# Fitting a helical minibinder to a DUF1330 protein

The target, a DUF1330 domain-containing protein from Halobacteria, offers a site where hydrophobic side chains lie among acidic ones and exposed backbone groups. A binder has to cover the greasy parts without stranding polar groups away from water or a partner. Here a 64-residue minibinder takes on that problem in rounds of substitutions, each made on the current lead, the best design so far. All structures and effects on binding come from computational prediction, and none has been measured.

Target sequence: MFEVVCGLVTSITIAEMSTETDSSRKGYALFLEEITDWESYLNDYLPVAAETIENHDGEVIVGHPDPEVIEGEWEHGMSVVIEFPSVADAQAWYDDPAYQEVKLIRVEACEYAHAVICPSFSPEDLPG

Starting binder: QKKEEILEAFAKLKEEFKKVVKSEKQERFVDFLENILKFLIENGNEEEAEESLKFLKNYYEKLQ

Here is the predicted structure of the unmutated complex.
Amino acid sequence: MFEVVCGLVTSITIAEMSTETDSSRKGYALFLEEITDWESYLNDYLPVAAETIENHDGEVIVGHPDPEVIEGEWEHGMSVVIEFPSVADAQAWYDDPAYQEVKLIRVEACEYAHAVICPSFSPEDLPG
Amino acid sequence: QKKEEILEAFAKLKEEFKKVVKSEKQERFVDFLENILKFLIENGNEEEAEESLKFLKNYYEKLQ
Repeated sequence: MFEVVCGLVTSITIAEMSTETDSSRKGYALFLEEITDWESYLNDYLPVAAETIENHDGEVIVGHPDPEVIEGEWEHGMSVVIEFPSVADAQAWYDDPAYQEVKLIRVEACEYAHAVICPSFSPEDLPG
Repeated sequence: QKKEEILEAFAKLKEEFKKVVKSEKQERFVDFLENILKFLIENGNEEEAEESLKFLKNYYEKLQ
């Protein structure tokens, strides 16, 4: 009967690395929307939104009101990617009462508005 | 014309931003606002472009 003693030490090390990797994993808020009321967006939404993003350590890393369409339909697609230190930070930003006070202003300023939050791909989570 | 005045004011303001911007994050946000401003001008939305310029001026004052 040869139960492996070396496997215990390896298992502990891998679990610790996995947990640490998950806590450092970036989170992204992605927006695709057509803005039709720019005055409300610029005057009433964006000043507050920008402050809340900063307060949650977010960074707008992609922002273009009319990106080059490579294929398919992307009509009038304001495209924004906000990077946060984690998915939890992105969710905390979205759930912040200060942001929620102006979120509807953004949605109502748009013909359509789509938003998602997703994690980054982390090489540290990949098996060897 | 109004479009030319907005673009000239933006060009001046962009030079002033170089003096106060302290991070890549802030540089990217100015670039985002520039994309909005240029889009609005290109689409003939001069009143909205003035609002975008106003946002840029307020952001500049915040960074000072």

The binder begins with its second helix lying across the target's strands and reaching to target Trp38, while its third helix meets a helical stretch of the target.

## Round 1: E51Y

The first substitution is E51Y, and predicted binding improves. In the binder's third helix, Glu51 makes a hydrogen bond to target Asn43. Tyrosine bonds to target Glu39 instead and rests against Glu39, Leu42 and Asn43. The likely benefit is that a neutral ring covers more surface while removing a negative charge from an acidic neighborhood. Tyr51 joins the current lead.

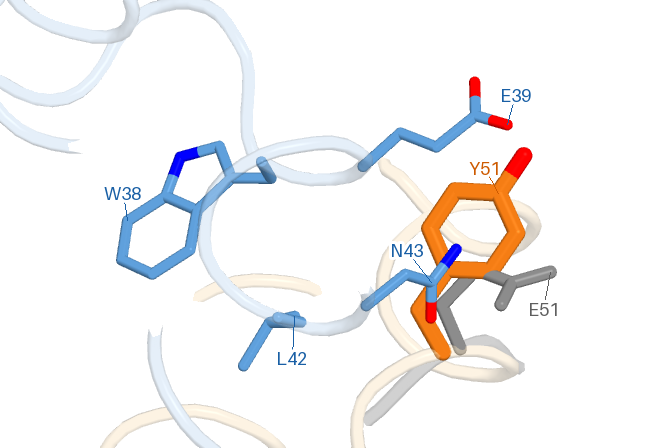
E51Y beside target Glu39, Leu42 and Asn43, with the old side chain in gray, the new one in orange and target residues in blue. Here and below, any dashes link polar atoms that lie close in one sampled model; the description keeps to bonds found in a majority of the models.

## Round 2: F32R

Swapping in F32R is predicted to leave a far weaker binder. Phe32, in the second helix, nestles against target Val60, Gly63, Met78 and Val80. Arginine finds hydrogen bonds to the backbone of target Val60 and Ile61 but abandons the rest of that patch. These bonds appear to be poor payment for putting a charge where a ring covered nonpolar surface. Phe32 stays.

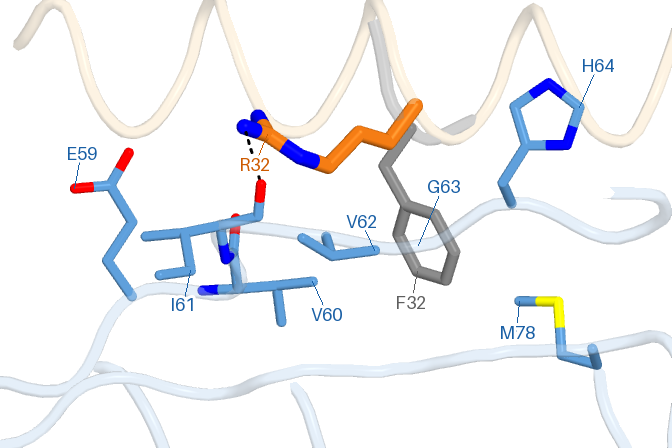
F32R among target Val60, Ile61, Gly63 and Met78.

## Round 3: K25F + I41V

The expectation for K25F + I41V is stronger binding. Lys25, early in the second helix, touches target Glu59 and bonds to the backbone of Gly58. Phenylalanine spreads over target Ala50, Ile53, Glu54 and Glu59, with a backbone hydrogen bond to the last. Target Glu54 also trades its salt bridge with binder Lys62 for a hydrogen bond with binder Ser23.

Binder position 41 has no lasting contact before or after, so the new ring is the likelier cause, although the pair is not separated. Both substitutions are carried forward.

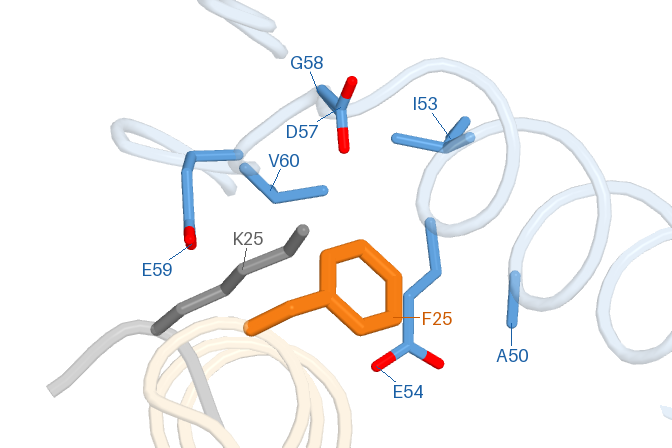
K25F against target Ala50, Ile53, Glu54 and Glu59.

## Round 4: I36T + F39H

With I36T + F39H, modelled binding worsens sharply. Ile36 in the second helix fits among target Trp38, Leu42 and Met78, whereas the smaller, more polar threonine reaches only Trp38. His39 keeps the phenylalanine's target neighbors, Trp38, Pro65 and Asp66. Lost hydrophobic contact at position 36 is a plausible cause, but histidine may share the blame. Neither is kept.

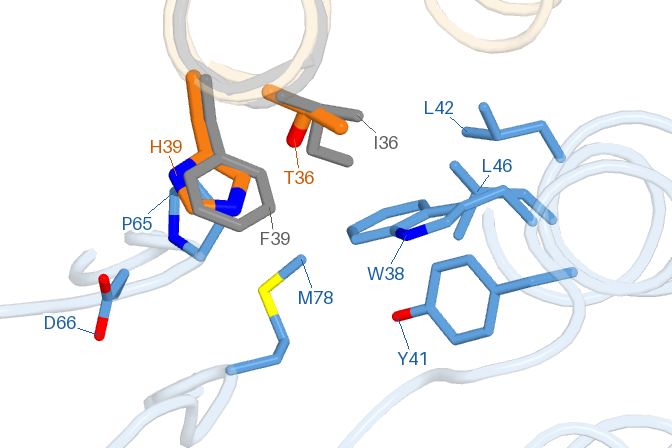
I36T + F39H near target Trp38, Leu42, Pro65, Asp66 and Met78.

## Round 5: F17L + Q26R + L40N + E46L

Introducing F17L + Q26R + L40N + E46L gives a weaker binder in the prediction. Arg26 gains a salt bridge to target Glu54, but binder Ser23 loses its bond to that residue, and Asn40 largely gives up the leucine's hold on target Trp38. Binder positions 17 and 46 do not engage the target, so any effect there is presumably indirect, perhaps through the fold. The current lead stands.

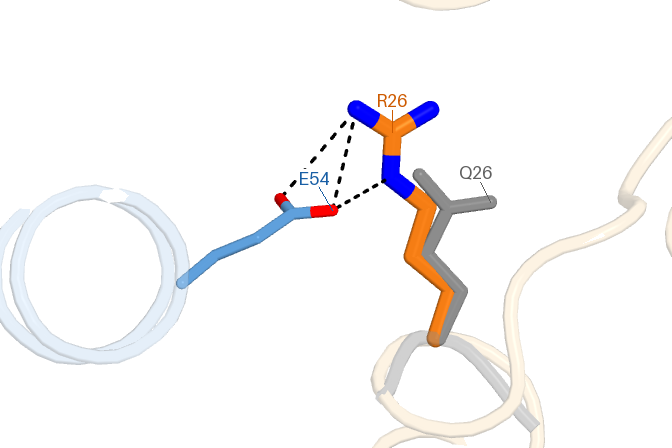
Q26R next to target Glu54.

## Round 6: F25Q + F39Y + N45Q + S52A

The forecast is that F25Q + F39Y + N45Q + S52A leaves binding about unchanged. Gln25 retains only target Glu59 from the ring's broad footprint. Tyr39 has the same partners as Phe39, while Gln45 in the binder's loop and Ala52 in its third helix merely graze target Trp38 and Leu42, respectively. Binder Arg28 adds contact with target Ile61. A level result can conceal offsetting effects, so it does not show that each substitution is harmless. The set is not adopted.

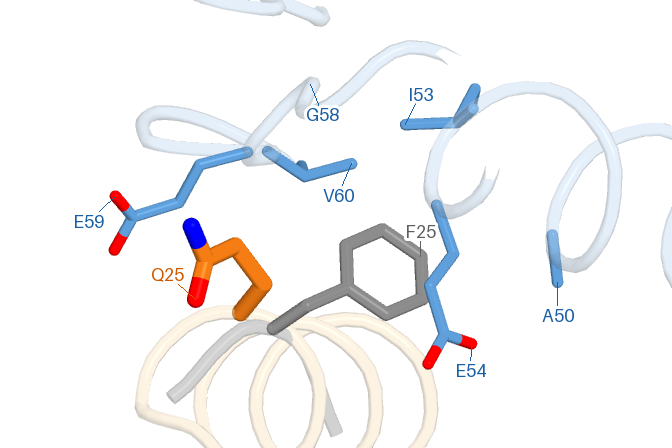
F25Q beside target Ala50, Ile53, Glu54 and Glu59.

## Round 7: F39D + F55I

For F39D + F55I, computed binding worsens. Asp39 loses the ring's contact with target Trp38 and brings a negative charge close to target Asp66, probably a repulsive pairing. In the third helix, Ile55 keeps target Pro47 but exchanges Leu46 for Leu42. Either substitution could contribute, and the current lead keeps both phenylalanines.

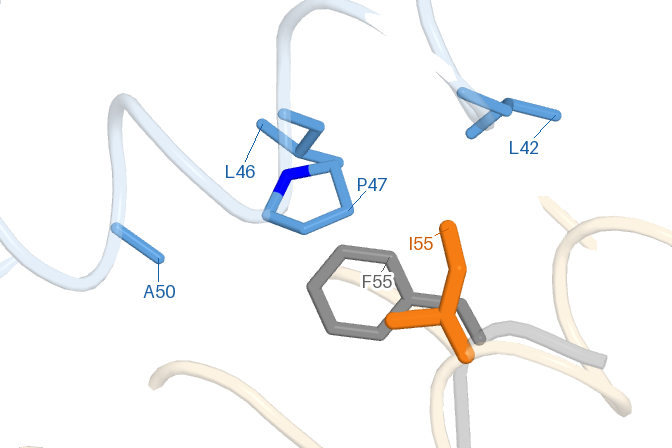
F55I near target Leu42, Leu46 and Pro47.

## Round 8: E24K + Y51F

Swapping in E24K + Y51F is expected to leave about as good a binder. Lys24 removes a like-charge pairing with target Glu59 but hardly engages it. Phe51 still lies against target Glu39, Leu42 and Asn43, without the tyrosine's hydrogen bond. This suggests that the ring matters more than its hydroxyl, unless the charge reversal masks a loss. The current lead is unchanged.

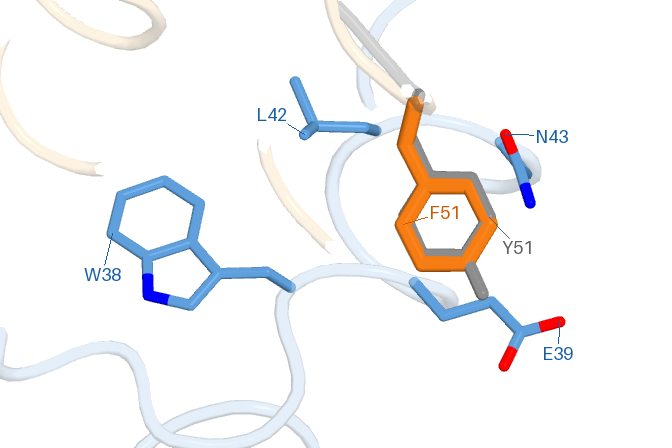
Y51F against target Glu39, Leu42 and Asn43.

## Round 9: F25Q

On its own, F25Q is predicted to weaken binding. Glutamine bonds to the backbone of target Gly58 and touches Glu59, much as the starting lysine does, but lets go of Ala50, Ile53 and Glu54. This isolates the value of binder Phe25, which stays, and hints that the other substitutions in round 6 together make up for its absence.

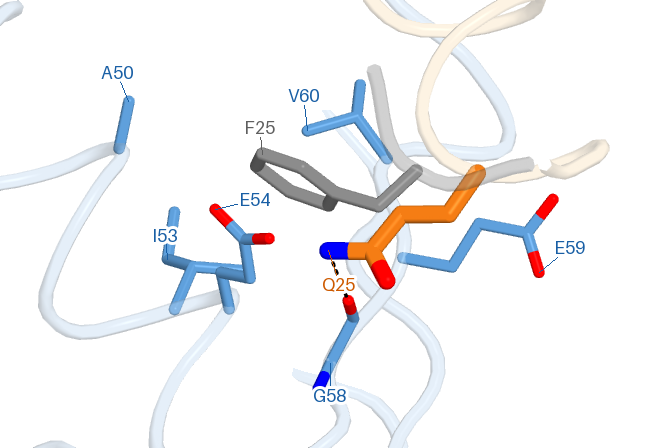
F25Q with target Ala50, Ile53, Glu54, Gly58 and Glu59.

## Round 10: F29Y

Next comes F29Y, and modelled binding declines. Phe29 in the second helix contacts target Leu46, Ala50 and Val60. Tyrosine loses Val60 and gains no hydrogen bond to the target. Its hydroxyl may be too polar or too bulky for these nonpolar surroundings, and the substitution is dropped.

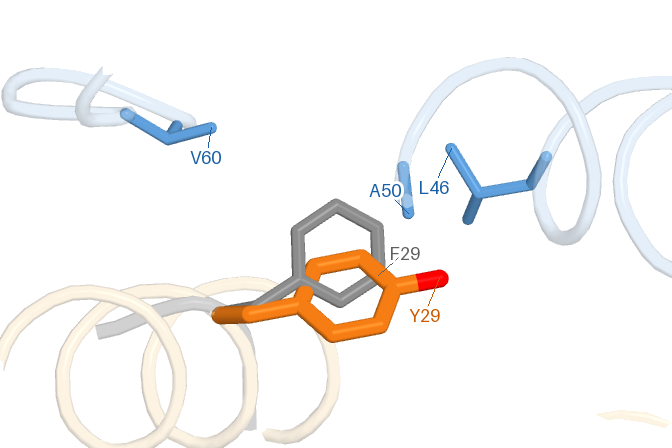
F29Y among target Leu46, Ala50 and Val60.

## Round 11: E24N + L40R + K54L + F55Y

Bringing in E24N + L40R + K54L + F55Y lowers predicted affinity. Tyr55 keeps target Leu46 and Pro47 and adds a hydrogen bond to the Leu46 backbone. Arg40 still meets target Trp38, and binder positions 24 and 54 make little or no contact. Elsewhere, binder Phe32 parts from target Val60 and binder Asn35 from target His64. The contacts point to no clear culprit, and the set is discarded.

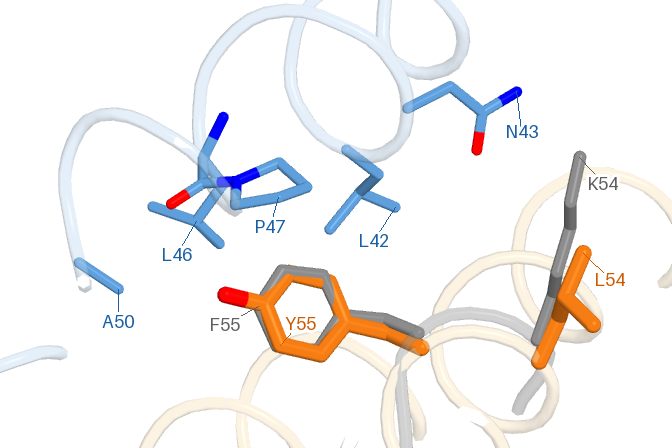
F55Y + K54L near target Asn43, Leu46 and Pro47.

## Round 12: E48D

E48D is expected to leave binding much as it is. This third-helix residue leans on target Trp38 as either glutamate or aspartate, so the length of the acid seems to matter little. The current lead keeps Glu48.

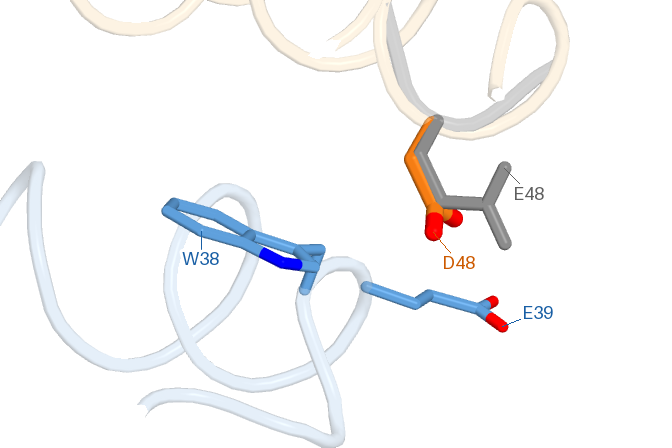
E48D beside target Trp38 and Glu39.

## Round 13: E24A + F25R + R28Y + F29I

Under E24A + F25R + R28Y + F29I, computed binding falls steeply. Arg25 gains a salt bridge to target Asp57 and a bond to the Gly58 backbone but leaves Ala50 and Ile53. Tyr28 cannot form the arginine's salt bridge to target Glu59, Ile29 retains only target Val60, and Ala24 scarcely reaches the target. One end of the second helix thus loses both nonpolar coverage and an existing charge pair, and the cost cannot be pinned on one substitution. The current lead stands.

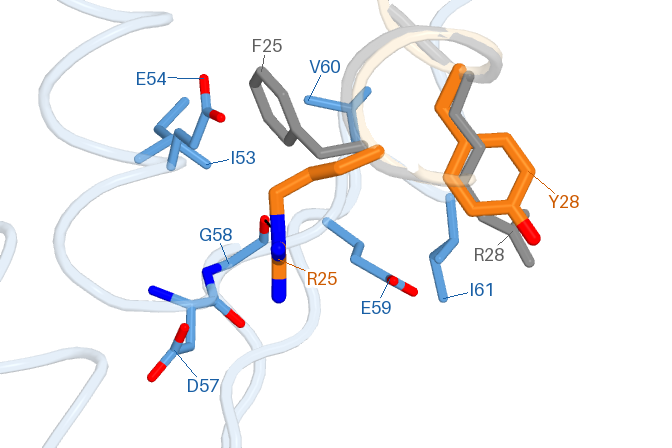
F25R + R28Y around target Ile53, Glu54, Asp57, Gly58, Glu59 and Val60.

## Round 14: R28Y + K62N

Swapping in R28Y + K62N yields a far weaker binder in the model. Tyr28 only brushes target Glu59 and Val60, and Asn62 loses the lysine's salt bridge to target Glu51. Binder Phe29 and Phe32 also slip off target Val60. Both substitutions remove positive charge facing an acidic surface, and neither is kept. R28Y now features in two large losses, which implicates the Arg28 salt bridge without isolating it.

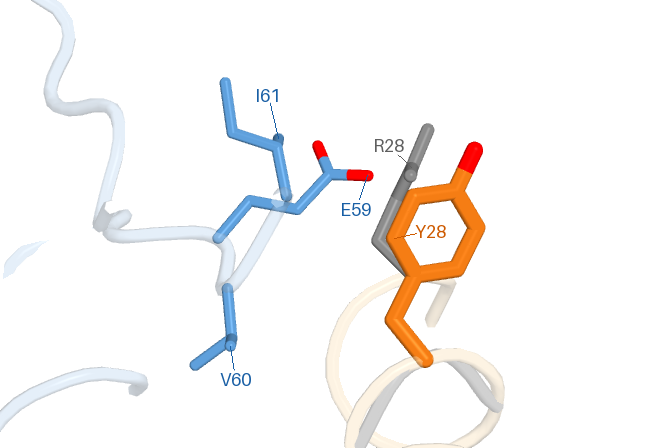
R28Y beside target Glu59, Val60 and Ile61.

## Round 15: F29I + F39Y + E48D + S52A

The prediction is that F29I + F39Y + E48D + S52A strengthens binding. Tyr39 preserves the ring's contacts with target Trp38, Pro65 and Asp66 and adds a hydrogen bond to His76. Ile29 makes only glancing contact with target Ala50 and Val60, while binder Phe32 shifts from target Val60 to Leu46. Binder Phe25 picks up target Gly58, and binder Arg28 picks up target Ile61. Asp48 and Ala52 behave like their predecessors.

The new hydrogen bond is a tempting explanation, but Tyr39 does not form it in round 6, so the gain may depend on the combination. All four substitutions enter the current lead.

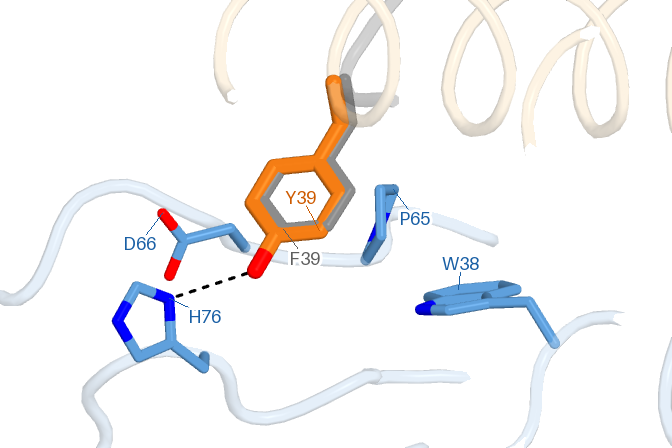
F39Y among target Trp38, Pro65, Asp66 and His76.

## Round 16: I29D

With I29D, predicted binding worsens greatly. Ile29 only skims target Ala50 and Val60, and aspartate holds no stable contact at all. Its neighbors suffer too: binder Phe25 loses target Ile53 and Gly58, and binder Arg28 loses target Ile61. A carboxylate probably resists being shielded from water over this nonpolar surface, so even a lightly touching position can have strict needs. Ile29 stays.

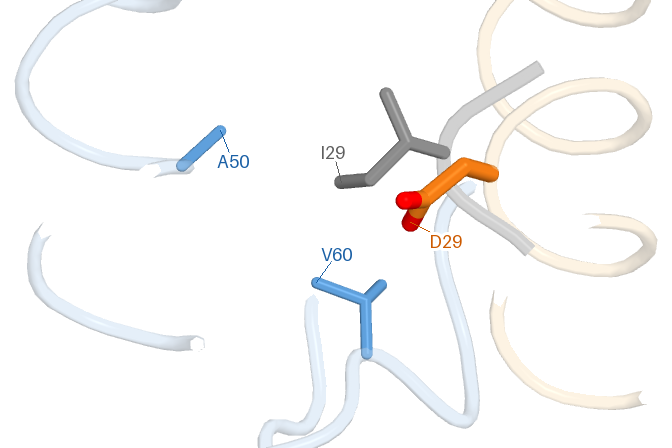
I29D near target Ala50 and Val60.

## Round 17: F32N + Y51E

Introducing F32N + Y51E is expected to leave a weaker binder. Asn32 keeps target Gly63 but loses Leu46, Met78 and Val80. Glu51 recovers its hydrogen bond to target Asn43 at the price of sitting near the like-charged Glu39. In line with rounds 1 and 2, both positions seem better served by rings, which the current lead retains.

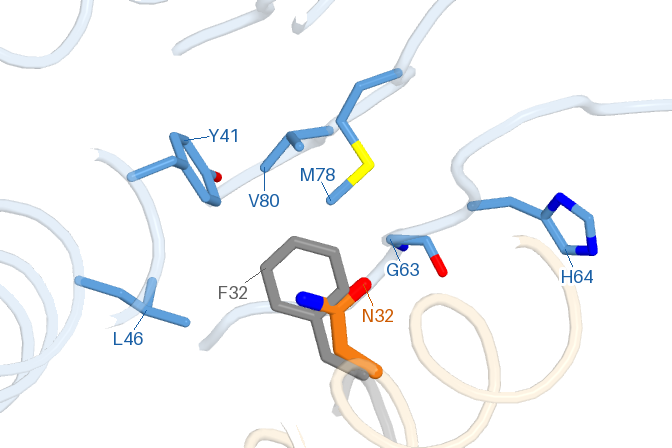
F32N among target Leu46, Gly63, Met78 and Val80.

## Round 18: E24R + F55M

The forecast for E24R + F55M is little change in binding. Arg24, like the glutamate it replaces, is only marginally in touch with target Glu59. Met55 covers target Leu46 and Pro47 as phenylalanine does, suggesting that a flexible nonpolar chain can stand in for this ring. Neither substitution is adopted.

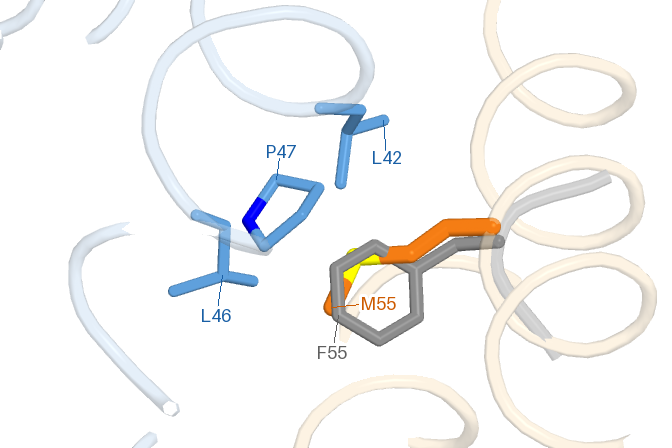
F55M against target Leu46 and Pro47.

## The final design

The best design is the lead from round 15, carrying K25F + F29I + F39Y + I41V + E48D + E51Y + S52A. It is predicted to bind far better than the starting binder, and its interface is modelled with confidence.

Final binder: QKKEEILEAFAKLKEEFKKVVKSEFQERIVDFLENILKYLVENGNEEDAEYALKFLKNYYEKLQ

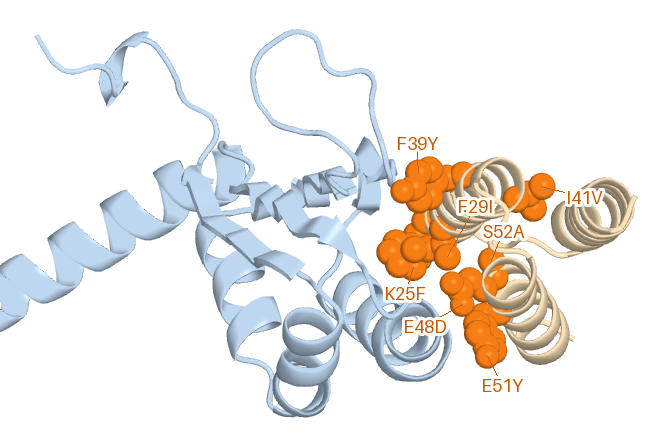
The final complex, with the target in pale blue, the binder in pale orange and side chains that differ from the start as orange spheres.

## What this target wants from a binder

The predictions favor a hydrophobic face along the binder's second helix. Phe25 covers target Ala50 and Ile53, and Phe32 covers target Leu46, Met78 and Val80. Binder Ile36, Leu40 and an aromatic residue at 39 gather around target Trp38, though the evidence for these comes from combined substitutions. Binder position 29 does best with a nonpolar side chain, phenylalanine or isoleucine. On the third helix, the predictions favor a ring at 51, against target Glu39 and Leu42, and phenylalanine or methionine at 55, over target Leu46 and Pro47.

Polar contacts complete the modelled interface: binder Arg28 pairs with target Glu59, binder Asn35 bonds to the backbone of target Gly63, and binder Tyr39 reaches target His76. Binder position 24 appears tolerant, and 48 accepts either acid.

The predictions disfavor charged or small polar residues on the hydrophobic face, especially at binder positions 29 and 32. Designs that put acids next to target Glu39 or Asp66, or give up binder Arg28, also fare worse. A new hydrogen bond or salt bridge is generally not predicted to repay the loss of nonpolar contact at this site.